# Side chains at the interface between a nanobody and a Pam3 gp18 domain protein

The target was the cyanophage baseplate Pam3 plug gp18 domain-containing protein from Erwiniaceae.

Target sequence: MTITEIPLTPDNQLFDISINNIDYKMRIIWRESGWFLDLQNSDGADIIAGIPLVTGADLVAQYAYLQLGFGLWLFSDSSGNTAPGQYDLGYTAHLCIITEAA

Starting nanobody, numbered sequentially along the chain: QLQLVESGGGLVQAGGSLRLSCTASGSTKDMGWFRQGPGKEREFVAVIEGDGSDTYYVDSVKGRFTISRDNAKNTLYLQMNSLKSEDTAVYYCAASTGELMRFTYWGKGTRVTVSS

The predicted pose of the binder on its target:
Amino acid sequence: MTITEIPLTPDNQLFDISINNIDYKMRIIWRESGWFLDLQNSDGADIIAGIPLVTGADLVAQYAYLQLGFGLWLFSDSSGNTAPGQYDLGYTAHLCIITEAA
Amino acid sequence: QLQLVESGGGLVQAGGSLRLSCTASGSTKDMGWFRQGPGKEREFVAVIEGDGSDTYYVDSVKGRFTISRDNAKNTLYLQMNSLKSEDTAVYYCAASTGELMRFTYWGKGTRVTVSS
């Protein structure tokens, strides 16, 4: 398997990303209670919306029926914190893509 | 079904070392270590691929902890060096029989206490 960090900042952002040679867009938004991720196709249509960025498990495990071919994990340098604070994203909280070896 | 049994936990002084083991009752793919400190949520520590070729560590343990496995014995290891008080936790073994770090099997944990 390969684990690749997505270089984020603690800002609302929308960016293009290629995973397993398929183009996606990701939208990262701080809402009142935490950071959220929308995974979009290359045209900007939502594939999965409103994924809470939390630690402890694959963020897309419940969407296995979509057969995305990758997992998403949030790892935290801060012990015991399940959700990153507003300024943690990209600093102490790291969003990573899990893919299988080609 | 698949059972995981951790061992090797104990009390150790800061700067010391400890090796954890986890024996699986059958074949696994990815295996990993998680930990839960007092009053905290369970957090990722390290993962190793089924054939042992790839590993990944949370930044707070890089250079101090080494994950390894012996597939002939269905056993996962965590060598913990230069231990710090913040490493105090119950350490859990986790295993996948599938892919993408989807850990569906968990041990009951082994307690590690690092004293100052």

All structures and binding effects described here were predicted by computation, and none was measured.

## CDR2 and CDR3 around target Met1, Asp58 and Trp73

Round 1 introduced E49M/F103H, and the predicted strength of binding shrank. Binder Glu49 had rested against target Met1 and hydrogen-bonded to its backbone, while binder Phe103 had leaned on target Trp73. Methionine lacks the carboxylate for that bond and histidine is more polar than phenylalanine, so either mutation could have been responsible. The variant could not be placed reliably on the target, and the starting sequence remained the working design, the best so far and the basis for the next round.

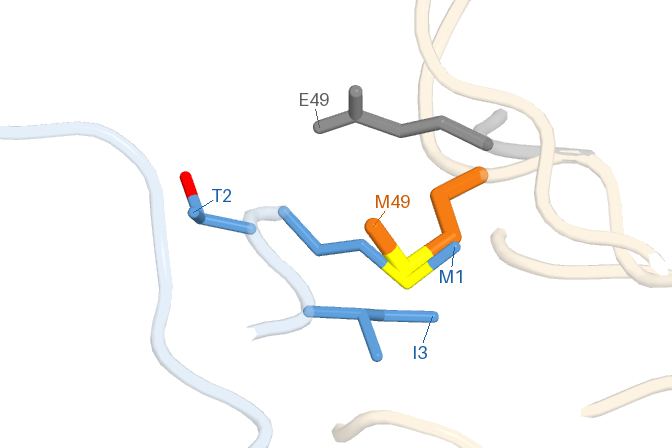
E49M overlaid on the working design's pose near target Met1, Thr2 and Ile3, with the old side chain gray, the new one orange and target residues blue. In every panel, a dashed line is a polar contact in that particular model; the text follows the consensus of the predictions, so the two can differ.

In round 2, per the model, R102I probably lowered affinity for the target. Binder Arg102 had formed a salt bridge with target Asp58. Short, uncharged isoleucine cannot pair with a carboxylate, which may be why no dependable binding mode emerged. Arginine stayed.

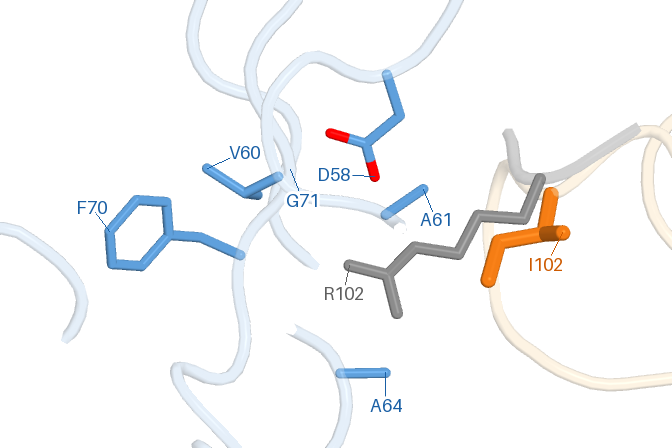
R102I overlaid on the working design's pose near target Asp58, Val60 and Phe70.

Round 3, I48M/M101V, was predicted to destabilize the complex and was dropped. Binder Ile48 had only grazed target Met1, whereas binder Met101 had nestled among target Met1, Ile3, Trp73, Phe75 and Ile98. Valine is also hydrophobic, but it branches close to the backbone and may not have reached across this patch. The variant's placement was uncertain, and the two mutations could not be judged separately.

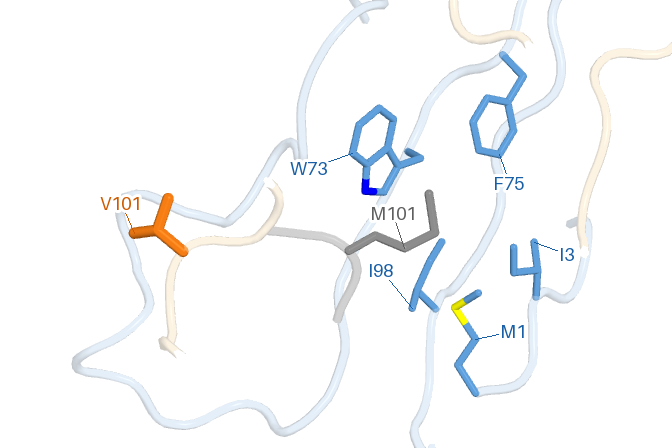
M101V overlaid on the working design's pose among target Met1, Ile3, Trp73, Phe75 and Ile98.

## CDR1 and CDR3 from target Glu100 to Trp73

For the D30N/M101F variant of round 4, the modelled interface bound worse. Binder Asp30 had sat near the like-charged target Glu100, so neutralizing it might have eased repulsion. At binder position 101, however, a rigid ring replaced a flexible chain that had fitted the hydrophobic patch. There was no trustworthy structure to show which mattered, and neither mutation was kept.

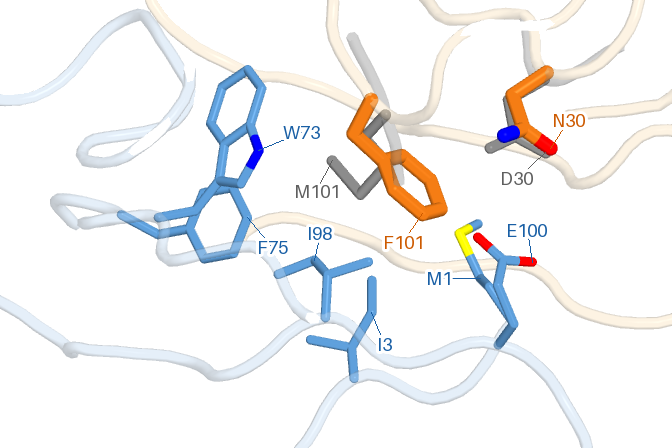
D30N/M101F overlaid on the working design's pose near target Met1, Trp73, Phe75 and Glu100.

Round 5 tested D30N alone, and predicted binding deteriorated. The complex became ill-defined even though asparagine removed a negative charge near target Glu100, a result the contacts did not explain. Binder Asp30 stayed, and the loss in round 4 could not simply be blamed on phenylalanine.

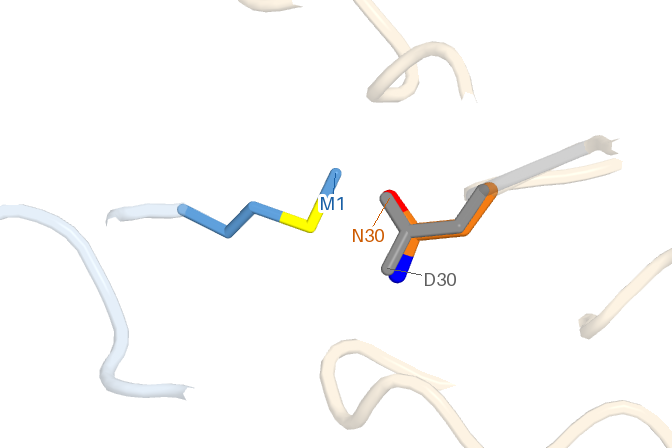
D30N overlaid on the working design's pose near target Met1.

Round 6 modified the binder through L100E, and its computed affinity fell. Binder Leu100 had lain against target Phe70, Ile98, Thr99 and Glu100, with a backbone hydrogen bond to the last of these. Glutamate would put a charge among greasy side chains and beside another acid, a likely reason that the variant found no settled position. Leucine was retained.

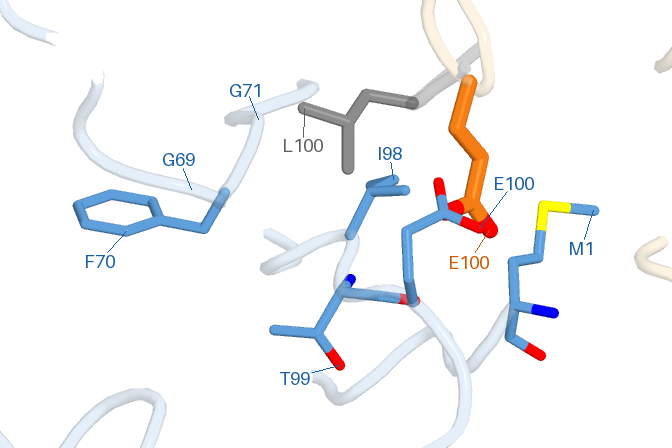
L100E overlaid on the working design's pose near target Phe70, Ile98, Thr99 and Glu100.

With F103W in round 7, the expected strength of binding shrank. The binder's phenyl ring had met the indole of target Trp73. Tryptophan preserved aromatic character but added bulk that the site may not have accommodated, although the new geometry was too uncertain to confirm this. The mutation was set aside.

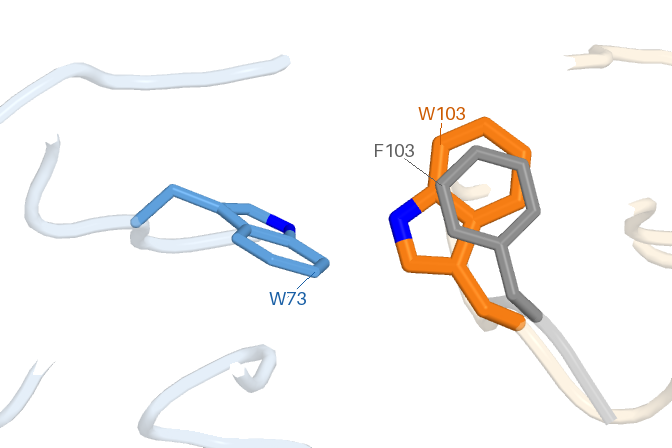
F103W beside target Trp73.

Round 8 tried F103L, which according to the model probably lowered affinity. Leucine is hydrophobic but has no flat face to offer target Trp73, and it gave no convincing complex. With both a larger and a smaller replacement faring worse, the site appeared to select for shape, and binder Phe103 stayed.

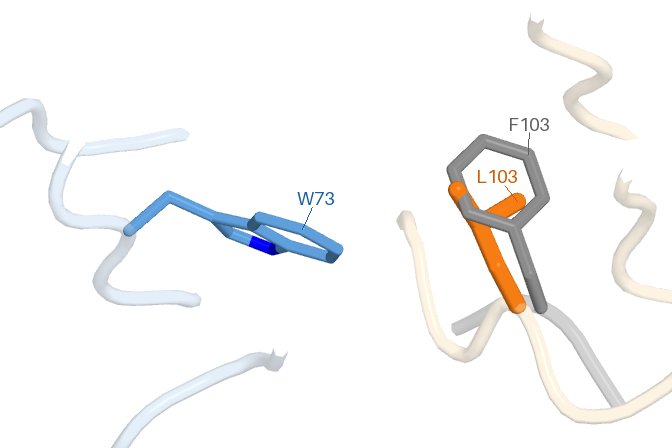
F103L beside target Trp73.

The computed outcome of round 9, D30S/L100M, was a less stable complex. Serine removed the binder's charge near target Glu100, as asparagine had, while methionine replaced the branched leucine against target Phe70 and Ile98 with a more flexible chain. Either could have contributed, and the new contacts could not be read reliably. Both mutations were discarded.

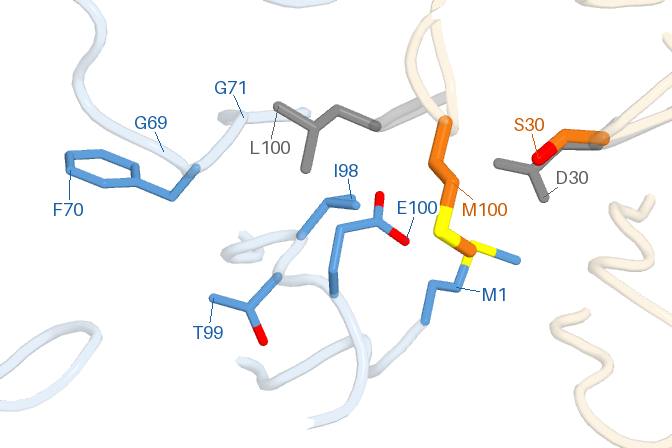
D30S/L100M overlaid on the working design's pose near target Met1, Phe70, Ile98 and Glu100.

## The target's hydrophobic strands and neighboring Asp58

In round 10, the I48T/M101F variant was predicted to bind worse, and the working design stood. Phenylalanine again may have fitted poorly beside target Trp73 and Phe75. Binder Ile48 had made little contact with the target, but this position usually points into the nanobody's own core, where a polar threonine could also be costly. The resulting structure was too doubtful to distinguish these explanations.

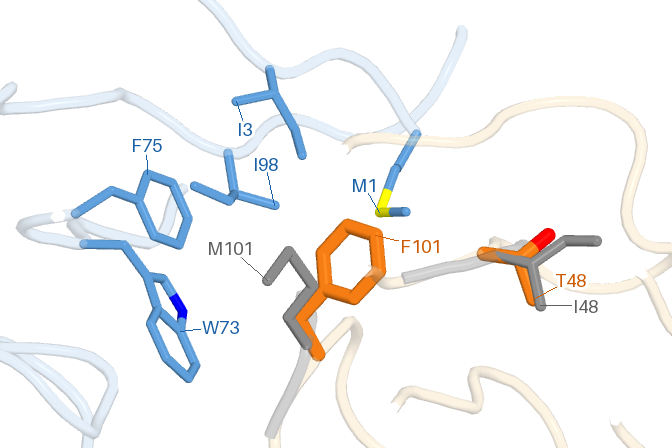
I48T/M101F overlaid on the working design's pose near target Met1, Ile3, Trp73, Phe75 and Ile98.

After R102L in round 11, modelled binding deteriorated, and the mutation was dropped. Like isoleucine, leucine gave up the salt bridge to target Asp58 and left the binder's orientation unresolved. Hydrophobic bulk seemed to be no substitute for the charge pair.

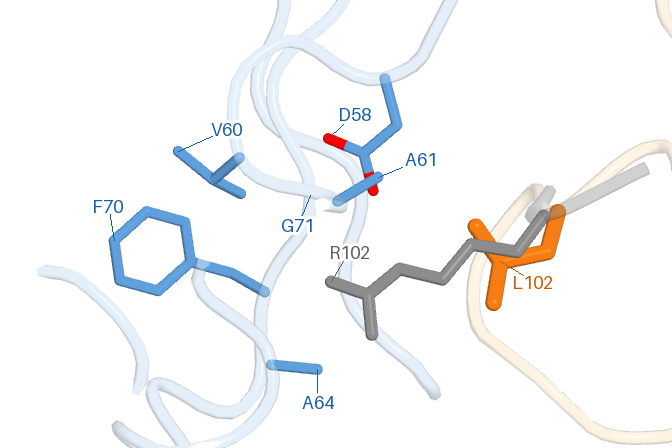
R102L near target Asp58, Val60, Ala61 and Phe70.

Round 12 altered the binder through M101F/R102H, and its predicted affinity fell. The pair changed both the methionine on the target's hydrophobic patch and the arginine paired with target Asp58. No clear binding mode emerged, and neither mutation was adopted. M101F had now fared badly with three different partners, which cast suspicion on it without isolating its effect.

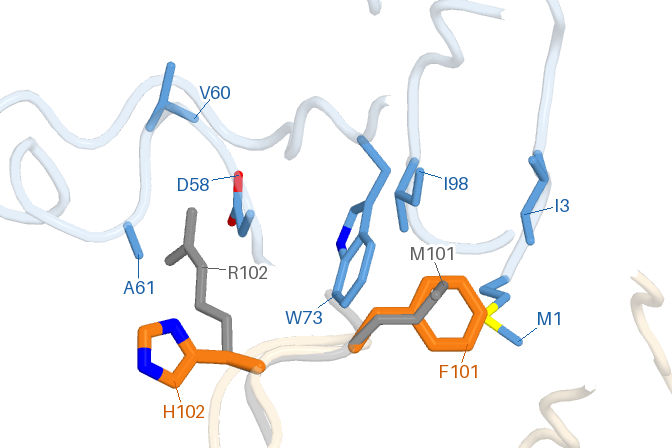
M101F/R102H overlaid on the working design's pose near target Met1, Asp58, Trp73 and Ile98.

For the Y56D variant of round 13, the computed strength of binding shrank. Binder Tyr56, just past CDR2, had covered target Ile3 and Phe75. Aspartate offers little nonpolar surface and is costly to pull away from water, which plausibly explained why the variant could not be positioned with confidence. Tyrosine was kept.

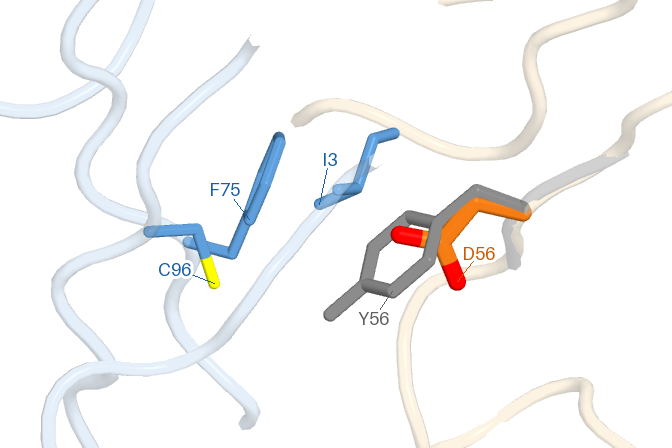
Y56D overlaid on the working design's pose near target Ile3, Phe75 and Cys96.

Per the model, L100D in round 14 probably reduced affinity for the target. The complex was poorly defined, as it had been with glutamate. Acids of either length presumably sacrificed leucine's fit against target Phe70 and Ile98 while repelling target Glu100, so binder Leu100 remained.

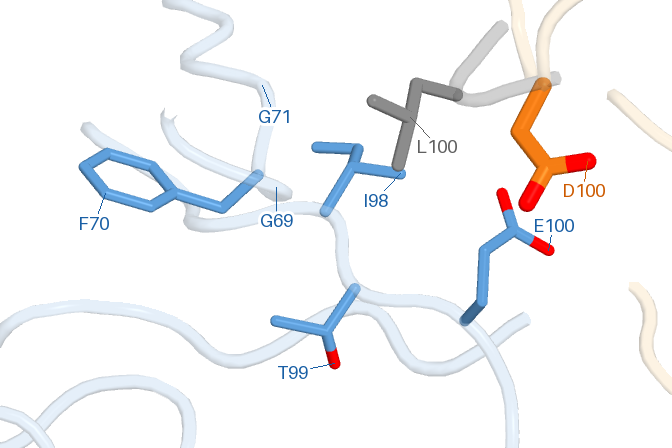
L100D overlaid on the working design's pose near target Phe70, Ile98, Thr99 and Glu100.

Round 15, R102H alone, destabilized the predicted complex and was not carried forward. Histidine is shorter than arginine and mostly uncharged at neutral pH, making it a poor partner for target Asp58, and the variant had no reliable placement. Together with isoleucine and leucine, it suggested that this position needed positive charge, long reach or both.

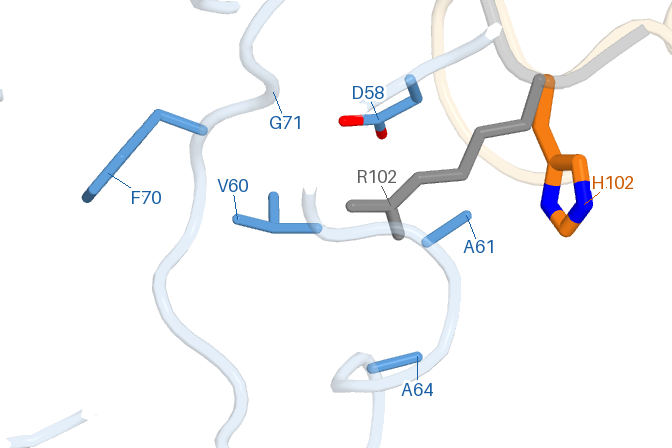
R102H overlaid on the working design's pose near target Asp58, Val60 and Phe70.

## The target's chain ends at Met1 and Glu100

For the E49D variant of round 16, the modelled interface bound far better. Binder Glu49 had touched target Met1 and hydrogen-bonded to its backbone, but had also carried its charge close to target Glu100. Aspartate, one methylene shorter, preserved both interactions with Met1 and no longer approached that acid. The gain probably came from shedding repulsion while keeping a useful carboxylate, which the methionine of round 1 had lacked. This variant became the working design.

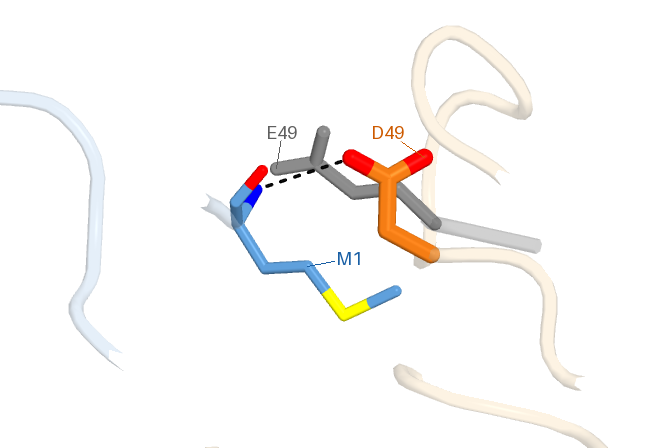
E49D beside target Met1.

Round 17 added E99G/T104G to that design, and predicted binding improved. Binder Glu99 had pressed against the like-charged target Glu100, whereas Gly99 only brushed it. Binder position 104 made no lasting target contact before or after. Elsewhere, binder Phe44 gained contact with target Trp73, binder Leu100 reached target Gly69, and binder Met101 formed a backbone hydrogen bond to target Trp73. Less repulsion and a more pliable CDR3 may have let the loop settle closer, though neither mutation could be credited alone. Both were kept.

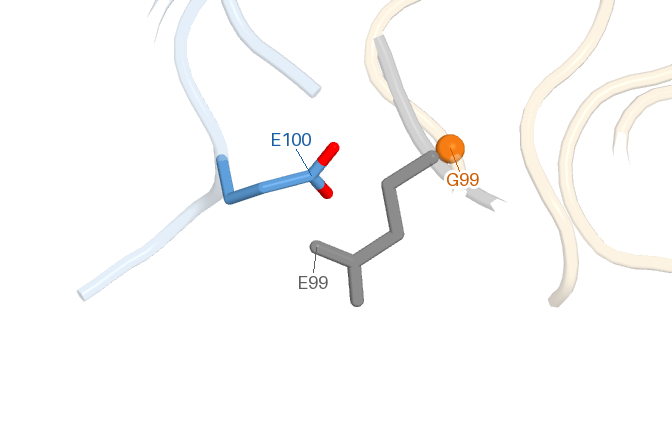
E99G beside target Glu100.

## The interface as a whole

The best design overall was E49D/E99G/T104G. It was predicted to bind far better than the starting nanobody, and its interface was modelled with confidence.

Final sequence: QLQLVESGGGLVQAGGSLRLSCTASGSTKDMGWFRQGPGKEREFVAVIDGDGSDTYYVDSVKGRFTISRDNAKNTLYLQMNSLKSEDTAVYYCAASTGGLMRFGYWGKGTRVTVSS

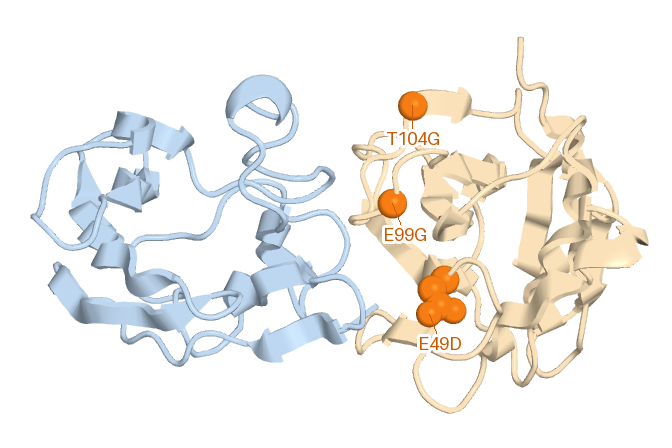
The whole final complex, with the target pale blue, the binder pale orange and the side chains that differ from the start as orange spheres.

The predictions favored a binder that covered the target's hydrophobic strands with closely fitting side chains. In CDR3, this meant leucine at 100 against target Phe70, phenylalanine at 103 against target Trp73 and, less certainly, flexible methionine at 101 across target Trp73, Phe75 and Ile98. Binder Tyr56 extended that surface over target Ile3 and Phe75, alongside binder Phe34 and Phe44, which were never varied.

Around this core, the predictions favored long, positive binder Arg102 for target Asp58 and short, acidic binder Asp49 for the backbone of target Met1. The final model also showed untested hydrogen bonds from binder Asp54 to target Met1 and from binder Glu43 to target Ser79 and Gly80. Glycines at binder positions 99 and 104 were favored as a pair.

The binder changes to avoid, by the same predictions, were acids at 56 or 100, uncharged residues at 102, and larger or smaller replacements for Phe103. Moving negative charge away from target Glu100 accompanied both gains, yet binder Asp30 was preferred to neutral asparagine, so each apparent charge conflict needed its own test.